# An antibody Fv against a SnoaL-like domain-containing protein

How can one binding surface complement acidic, basic and greasy groups that lie close together? This site on a bacterial SnoaL-like domain-containing protein presents all three, spread over helices and loops. Any polar group the antibody covers gives up water and needs a partner in return.

Target sequence: MPSHSRDLVQHAWKEFASHDADRIAAVFTEDAEWLAPPGNATALALDCPSHLIGRQAIARFLAEDFPRLFVRDVTVTFHGFHADGDRVVVEETMTATLADGKHYANDYCLVFHLRDGLIHRVREYLDTARGHHMIFGSTA

Starting design: VH: QVQLVQSGAEVKKPGASVKVSCKAFGYIDIERMMHWVRQAPGQGLEWVGWIILLNGVTRYAQKFQGRVTMTRDTSISTAYMELSRLRSDDTAVYYCARRSNDSDKYGLHYWGQGTMVTVSS VL: DIQMTQSPSSVSASVGDRVTIACQASQSVRSFLNWYQQRPGKAPQLLIYKANNLLSGVPSRFSGSGSGTDFTLTINSLQPEDFATYYCQQFYYLPLTFGGGTKLEIK

Modelled complex:
Amino acid sequence: MPSHSRDLVQHAWKEFASHDADRIAAVFTEDAEWLAPPGNATALALDCPSHLIGRQAIARFLAEDFPRLFVRDVTVTFHGFHADGDRVVVEETMTATLADGKHYANDYCLVFHLRDGLIHRVREYLDTARGHHMIFGSTA
Amino acid sequence: QVQLVQSGAEVKKPGASVKVSCKAFGYIDIERMMHWVRQAPGQGLEWVGWIILLNGVTRYAQKFQGRVTMTRDTSISTAYMELSRLRSDDTAVYYCARRSNDSDKYGLHYWGQGTMVTVSS
Amino acid sequence: DIQMTQSPSSVSASVGDRVTIACQASQSVRSFLNWYQQRPGKAPQLLIYKANNLLSGVPSRFSGSGSGTDFTLTINSLQPEDFATYYCQQFYYLPLTFGGGTKLEIK
Repeated sequence: MPSHSRDLVQHAWKEFASHDADRIAAVFTEDAEWLAPPGNATALALDCPSHLIGRQAIARFLAEDFPRLFVRDVTVTFHGFHADGDRVVVEETMTATLADGKHYANDYCLVFHLRDGLIHRVREYLDTARGHHMIFGSTA
Repeated sequence: QVQLVQSGAEVKKPGASVKVSCKAFGYIDIERMMHWVRQAPGQGLEWVGWIILLNGVTRYAQKFQGRVTMTRDTSISTAYMELSRLRSDDTAVYYCARRSNDSDKYGLHYWGQGTMVTVSS
Repeated sequence: DIQMTQSPSSVSASVGDRVTIACQASQSVRSFLNWYQQRPGKAPQLLIYKANNLLSGVPSRFSGSGSGTDFTLTINSLQPEDFATYYCQQFYYLPLTFGGGTKLEIK
């Protein structure tokens, strides 16, 4: 059943969008980790780490820090959910309005590792050059 | 822990520029921001801007845009703030400040001792 | 810009008193509100981050509360070293903005 892991990650994504830290934390194992590219513009602009350790840190970032930069019009367009066992690869484009009013658009590839029906690890990959340009720009 | 040590007091004339340094001692995460905050005599605290130590990207409060330049030299763990076309109302103590390295601790945890800049004719 | 309004601007109190300082934001900052203590001639020191989290080493007589736009710093059983100026500061949007300060003086 390749769809079971995919369905779990699809459900989790709805919880990410809730901005409710308890709901977000509930889809992760206690010791879950989120690994974004070191020095990525989002983490830099928020003055937050790129490597989040523990479900409470992940939930705090998604519920509280993320909306400080991506303040409105957040839209995620999914291009694929590719499951292989306990791994799910998600391809998506996110658009949003930044805190300074500028438009943001970037492409992401996220690798989810599931354990016991929960997310244990997320490895986030993105166009870091576009992220830097969009968030900081040539005027930054 | 982290300690921030700033350059000494400066006396300047209107129209001049001043460059204040802030050297960090201890473990420094260069992916973090260094903030600059000033306080005119008898007045409250005013945010001037920040610089991201890793890449040198800055943001300035609108009132300082065009007059302030923040730079850094990560090889000596030092941030700089230069304010040009000084006016008498730029007389203030200028602080560098940054948050803790801990992801759950918000706020400006570490402060420099402050640099008094006096602008008088 | 988010304006931060503190009240009162000053308060006179005695050792052992309970003091409450209010801070109001012009728009929601959720829980991203910090409190600083500044003694004369010294840099500000962070006391409370994110509304109600005491920094390590801050005495338990200090507490913070509130969310959204209305926040309170409370000092129970005032001590001689607590006579200082207190600033609130939002950390939600740029520019970072501070309240005008509350000077706590010995009666």

Numbering is sequential along each chain, and VH and VL mark the antibody's residues. All structures and outcomes here are predictions from a structural model, unverified by experiment. Each variant is built on and compared with the working design, the best so far.

## Contacts of CDR-H2, CDR-L1 and CDR-H1

Do VH p.Arg59Phe and VL p.Phe32Arg together leave the antibody binding better or worse than the starting design?

Result: Worse, by prediction, so neither is kept. VH Arg59 lies near the like-charged target Lys102, whereas its replacement rests against target Phe136. VL Phe32 covers target Glu64 and Arg68; arginine there pairs with target Asp65 but brings a positive charge beside Arg68. That repulsion may matter, although the pose also shifts and the two effects cannot be separated.

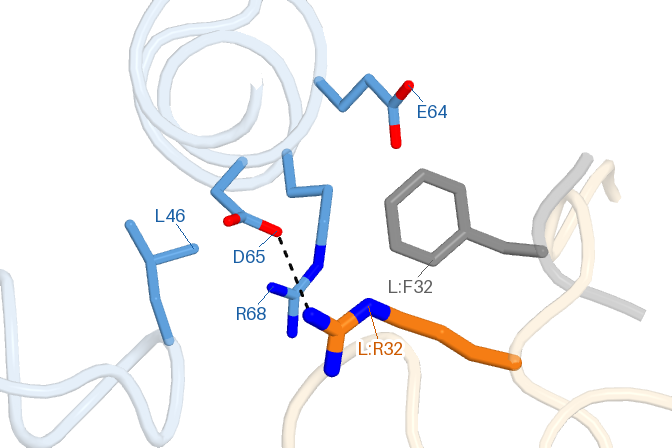
VL p.Phe32Arg is shown with the old side chain gray, the new one orange and target Leu46, Glu64, Asp65 and Arg68 blue. Throughout, dashed lines are the polar contacts of just the one model drawn; some don't hold up in repeat predictions, and the text doesn't count them.

Is VH p.Met33Ala, in CDR-H1, deleterious to binding?

Result: No, it is predicted to be neutral, and methionine stays. Alanine gives up packing against target Ala45 and Asp47 but keeps the backbone hydrogen bond to Asp47. New contacts, including VH Trp50 against Asp47, may compensate.

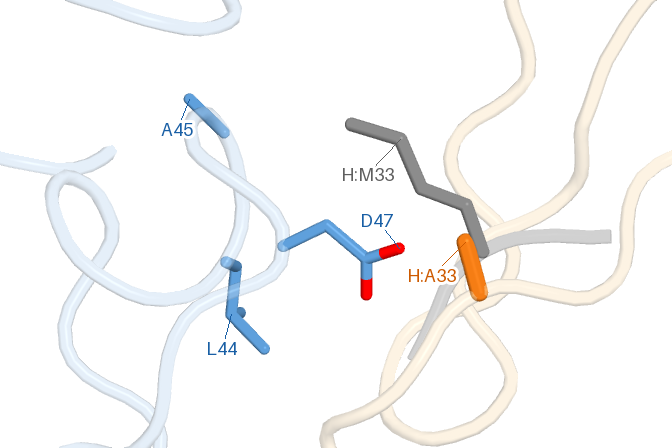
VH p.Met33Ala is shown with target Leu44, Ala45 and Asp47.

Does VH p.Met33Asp render the antibody less effective at binding?

Result: Yes, far less effective in the model, and it is dropped. No reliable pose emerges, so the new contacts are unknown. Since methionine touches target Asp47, repulsion between neighboring carboxylates is a plausible cause.

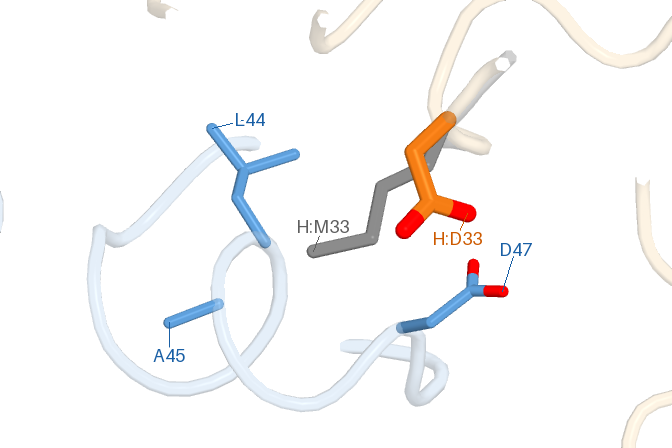
VH p.Met33Asp is shown with target Leu44, Ala45 and Asp47.

## Around target Glu64 and Asp47

Does VL p.Lys50His, in CDR-L2, leave binding better or worse than in the working design?

Result: Better, as computed, and it is carried forward. Lysine's salt bridge to target Glu64 becomes a hydrogen bond from histidine. The contacts alone do not explain the gain, though a less flexible, mostly neutral side chain may cost less to immobilize and strip of water.

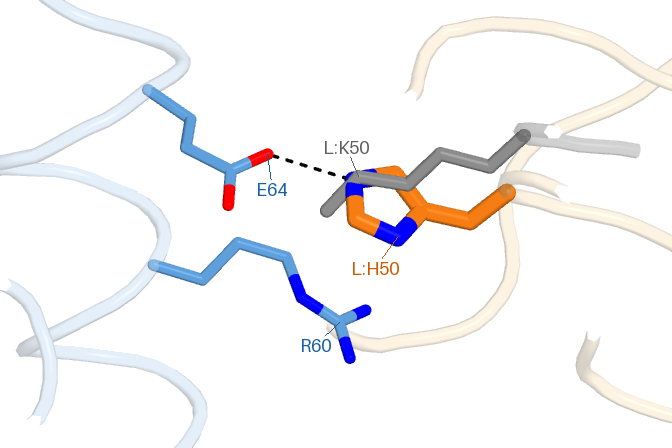
VL p.Lys50His appears with target Arg60 and Glu64.

Is VH p.Arg32Glu, in CDR-H1, deleterious to binding?

Result: Yes, it is predicted to be severely deleterious, so arginine stays. Arginine lies against target Asp47, forms a salt bridge with it and hydrogen-bonds to the backbone of target Cys48. The glutamate variant cannot be placed with confidence; reversing the charge probably turns attraction into repulsion and removes a needed donor.

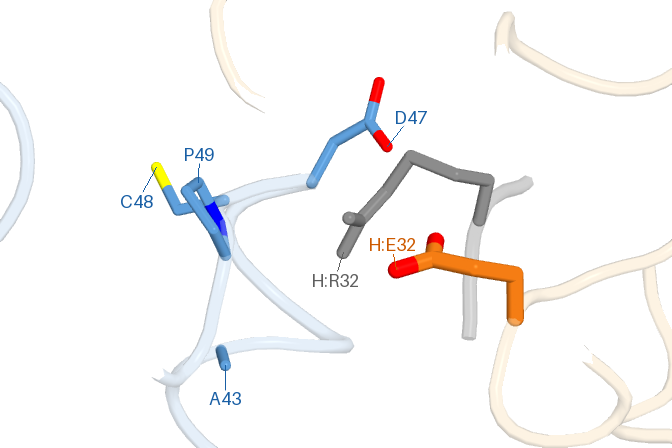
VH p.Arg32Glu appears with target Ala43, Asp47, Cys48 and Pro49.

Does VH p.Arg99His, in CDR-H3, make the antibody a less effective binder?

Result: Yes, much less effective by prediction, and it is set aside. Arginine presses against target Asp47 and hydrogen-bonds to its backbone, while histidine only grazes that residue. VH Arg32 also loses its bond to the target Cys48 backbone. Histidine seems too short to do arginine's job.

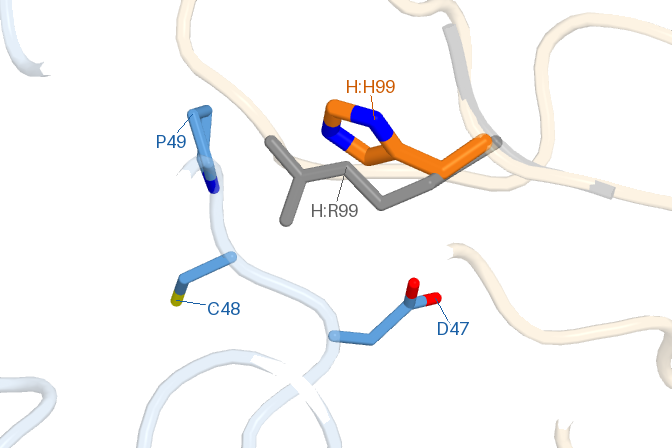
VH p.Arg99His is drawn with target Asp47, Cys48 and Pro49.

With VH p.Met33Gln, does the antibody bind better or worse than the working design?

Result: Better in the model, and glutamine is adopted. It preserves the packing and backbone hydrogen bond to target Asp47 and adds hydrogen bonds to the backbone of target Leu44 and Ala45. Its neutral amide can donate to carbonyls at the end of that helix, which methionine, alanine and aspartate side chains cannot. This likely explains its advantage.

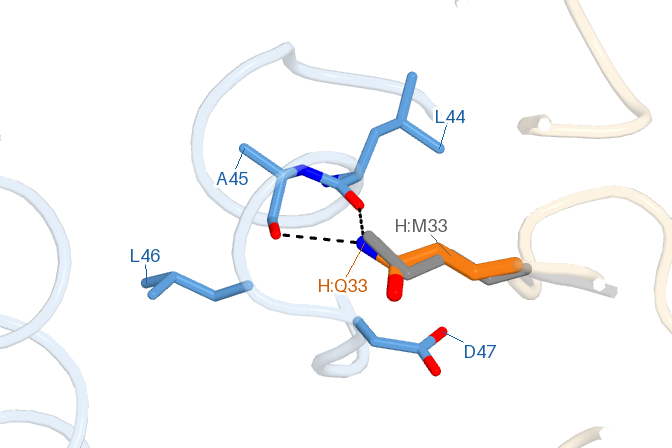
VH p.Met33Gln is drawn with target Leu44, Ala45, Leu46 and Asp47.

## The CDR3 loops and target Arg68

Is the combination of VH p.Lys105Ile and VL p.Phe91Glu deleterious to binding?

Result: No, it is predicted to be advantageous, and both join the working design. Neither residue at VH 105 touches the target consistently, and VL 91 keeps its backbone hydrogen bond to target Arg68. Elsewhere, VH Asp104 gains a salt bridge with target Arg60. A more negative surface may suit these target arginines, but neither substitution can be credited alone.

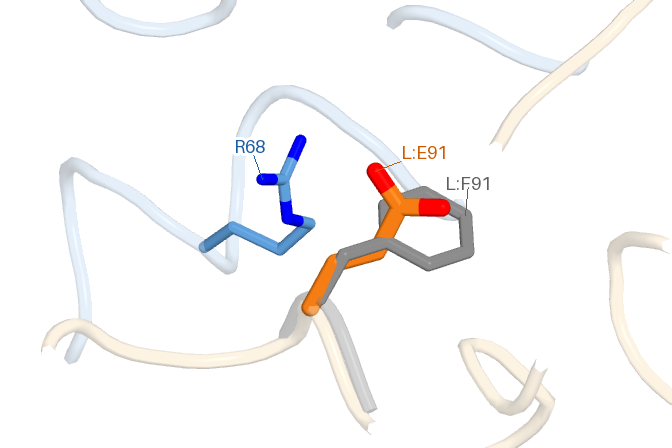
VL p.Phe91Glu is shown with target Arg68.

Does VH p.Arg99Tyr render the antibody less effective at binding?

Result: Yes, predicted binding falls sharply, and arginine remains. Tyrosine reaches target Asp47 but lacks the hydrogen bond to its backbone. VH Arg32 loses its bonds to the target backbone, and VH Leu54 parts from target Leu44. Taken with histidine, this suggests that the position needs arginine's hydrogen bonding as well as its reach.

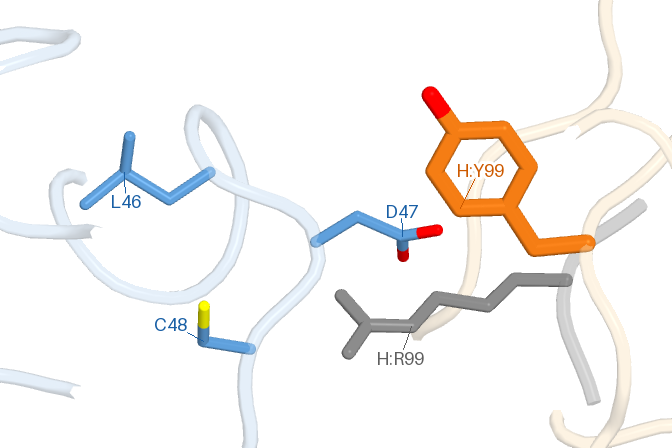
VH p.Arg99Tyr is shown with target Leu46, Asp47 and Cys48.

Do VH p.Val57Met and VL p.Phe32Glu leave binding better or worse than in the working design?

Result: Far worse, as modelled, and both are discarded. In CDR-H2, methionine keeps valine's contact with target Phe136 and adds target Ala140. Glutamate forms a salt bridge with target Arg68 but sits near the acidic target Glu64 and Asp65. Hydrogen bonds vanish between VL His50 and Glu64, and between Arg68 and the backbones of VL Glu91 and Tyr92. Repulsion is a likely cause, though the pair does not isolate it.

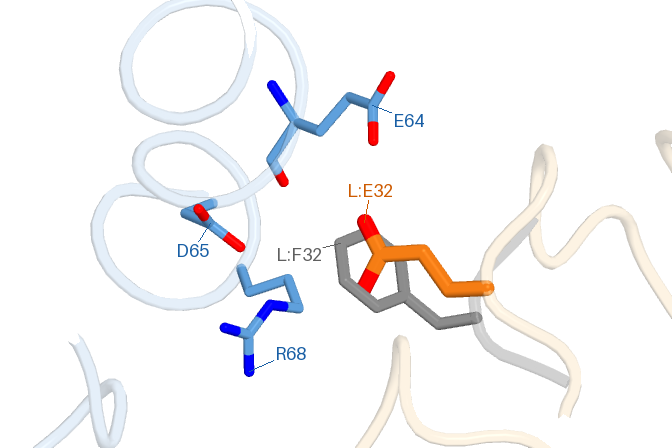
VL p.Phe32Glu appears with target Glu64, Asp65 and Arg68.

Is VL p.Tyr92Leu, in CDR-L3, deleterious to binding?

Result: No, its computed effect is neutral, and tyrosine is retained. Tyrosine lies against target Arg68 and bonds to it through the backbone, whereas leucine hardly reaches it. VH Tyr106 also loses a hydrogen bond to target Arg60. The contacts do not explain why these losses are tolerated.

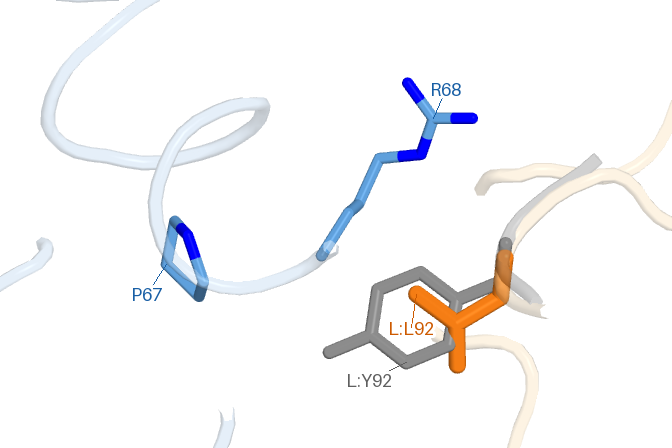
VL p.Tyr92Leu appears with target Pro67 and Arg68.

## CDR-H2 and the VL loops

Does VH p.Arg59Lys make the antibody a less effective binder?

Result: No, it is expected to be about equally effective, and arginine stays. In the working design, arginine hydrogen-bonds to the backbone of target Ile135, which lysine merely brushes. That bond apparently contributes little.

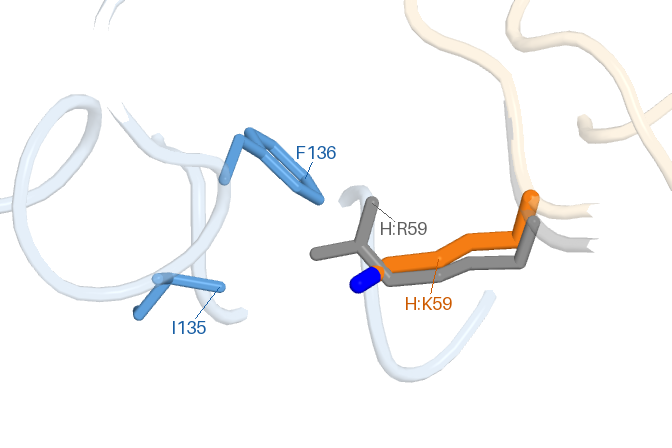
VH p.Arg59Lys is drawn with target Ile135 and Phe136.

Does VL p.Tyr93Asn, in CDR-L3, leave binding better or worse?

Result: Neither; predicted binding looks about equal, so the working design stands. Tyrosine rests on target Arg68 and Val71, while the smaller asparagine makes no lasting contact. The ring's packing therefore seems dispensable.

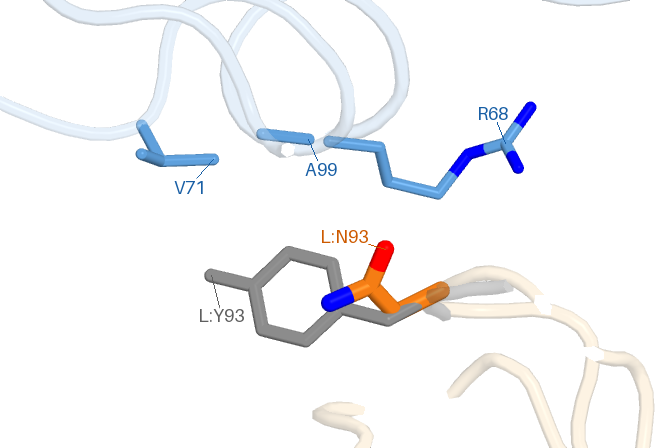
VL p.Tyr93Asn is drawn with target Arg68, Val71 and Ala99.

Are VH p.Asn55Ser and VL p.Phe32Asp together deleterious to binding?

Result: Yes, strongly so in the model, and neither is kept. Serine loses asparagine's faint contacts with target Leu44, His132 and Phe136. Aspartate still touches target Arg68 but puts negative charge by target Glu64, where the neutral ring lay. VH Ile52 also leaves Phe136, and VH Leu54 leaves Leu44. Charge at VL 32 is again suspect, although a second substitution accompanies it each time.

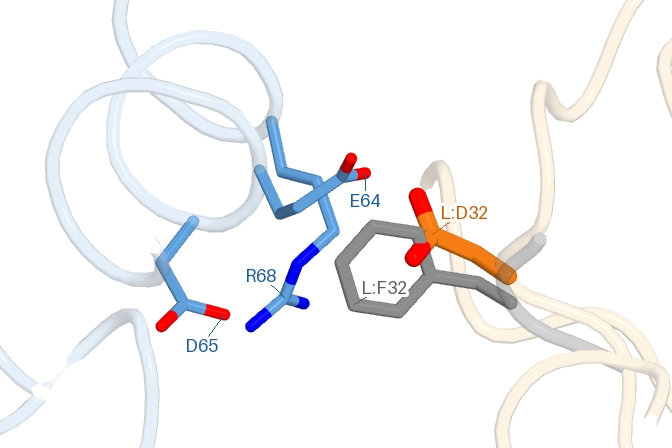
VL p.Phe32Asp is shown with target Glu64, Asp65 and Arg68.

Does VH p.Leu54Met render the antibody less effective at binding?

Result: No, it is about equally effective by prediction, and leucine stays. Both side chains meet target Leu44, and methionine also reaches target Gly39. Either hydrophobic residue seems to cover this patch adequately.

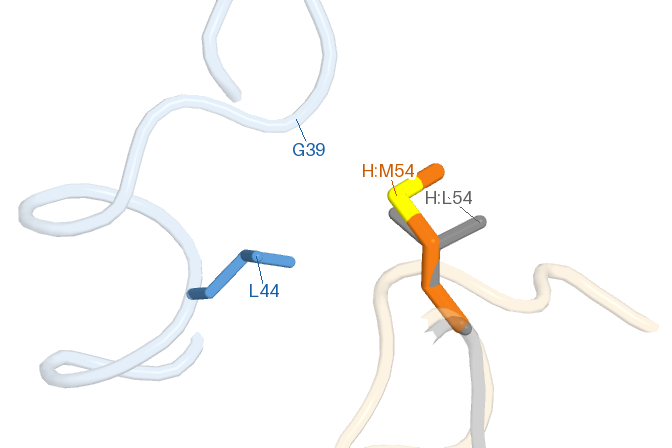
VH p.Leu54Met is shown with target Gly39 and Leu44.

With VH p.Val57Ala, is binding better or worse than in the working design?

Result: Neither; computed binding is much the same, and valine is retained. Alanine still touches target Phe136, suggesting that a methyl group suffices here.

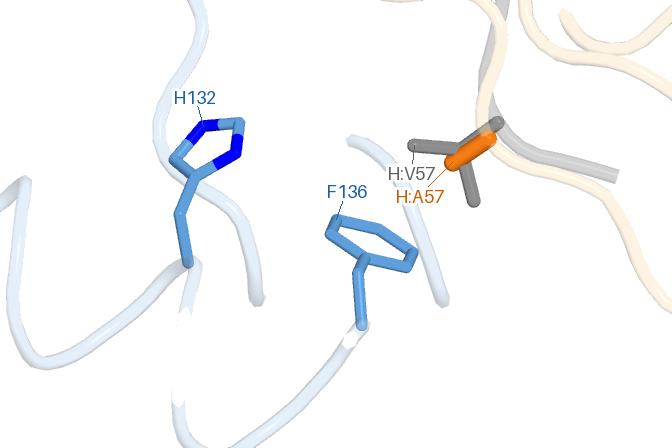
VH p.Val57Ala appears with target His132 and Phe136.

## The whole interface

The best design overall carries VH p.Met33Gln, VH p.Lys105Ile, VL p.Lys50His and VL p.Phe91Glu. It is predicted to bind far better than the start, with a confidently modelled interface.

Final design: VH: QVQLVQSGAEVKKPGASVKVSCKAFGYIDIERQMHWVRQAPGQGLEWVGWIILLNGVTRYAQKFQGRVTMTRDTSISTAYMELSRLRSDDTAVYYCARRSNDSDIYGLHYWGQGTMVTVSS VL: DIQMTQSPSSVSASVGDRVTIACQASQSVRSFLNWYQQRPGKAPQLLIYHANNLLSGVPSRFSGSGSGTDFTLTINSLQPEDFATYYCQQEYYLPLTFGGGTKLEIK

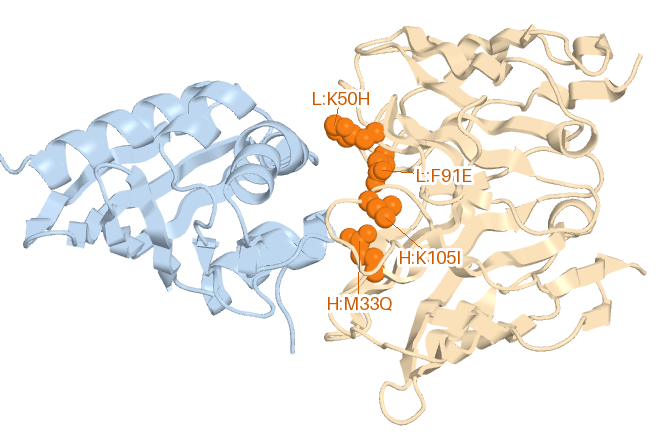
The final complex is shown with the target pale blue, the antibody pale orange and side chains that differ from the start as orange spheres.

The predictions favor hydrogen-bond donors around the target stretch from Leu44 to Cys48: arginine at VH 32 and VH 99, and glutamine at VH 33. Along the helix bearing target Arg60, Glu64 and Arg68, they favor histidine at VL 50, VH Ile105 with VL Glu91 as a pair, and probably the neutral ring of VL Phe32. VH Asp104 and Tyr106 also engage that helix, though neither is varied.

Nonpolar CDR-H2 residues cover target Leu44 and Phe136, with some latitude at VH 54 and VH 57. VH 59, VL 92 and VL 93 each tolerate the single substitution tried. The predictions argue against acids at VH 32 or VH 33, against histidine or tyrosine at VH 99 and, on the evidence of paired substitutions only, against either charge at VL 32.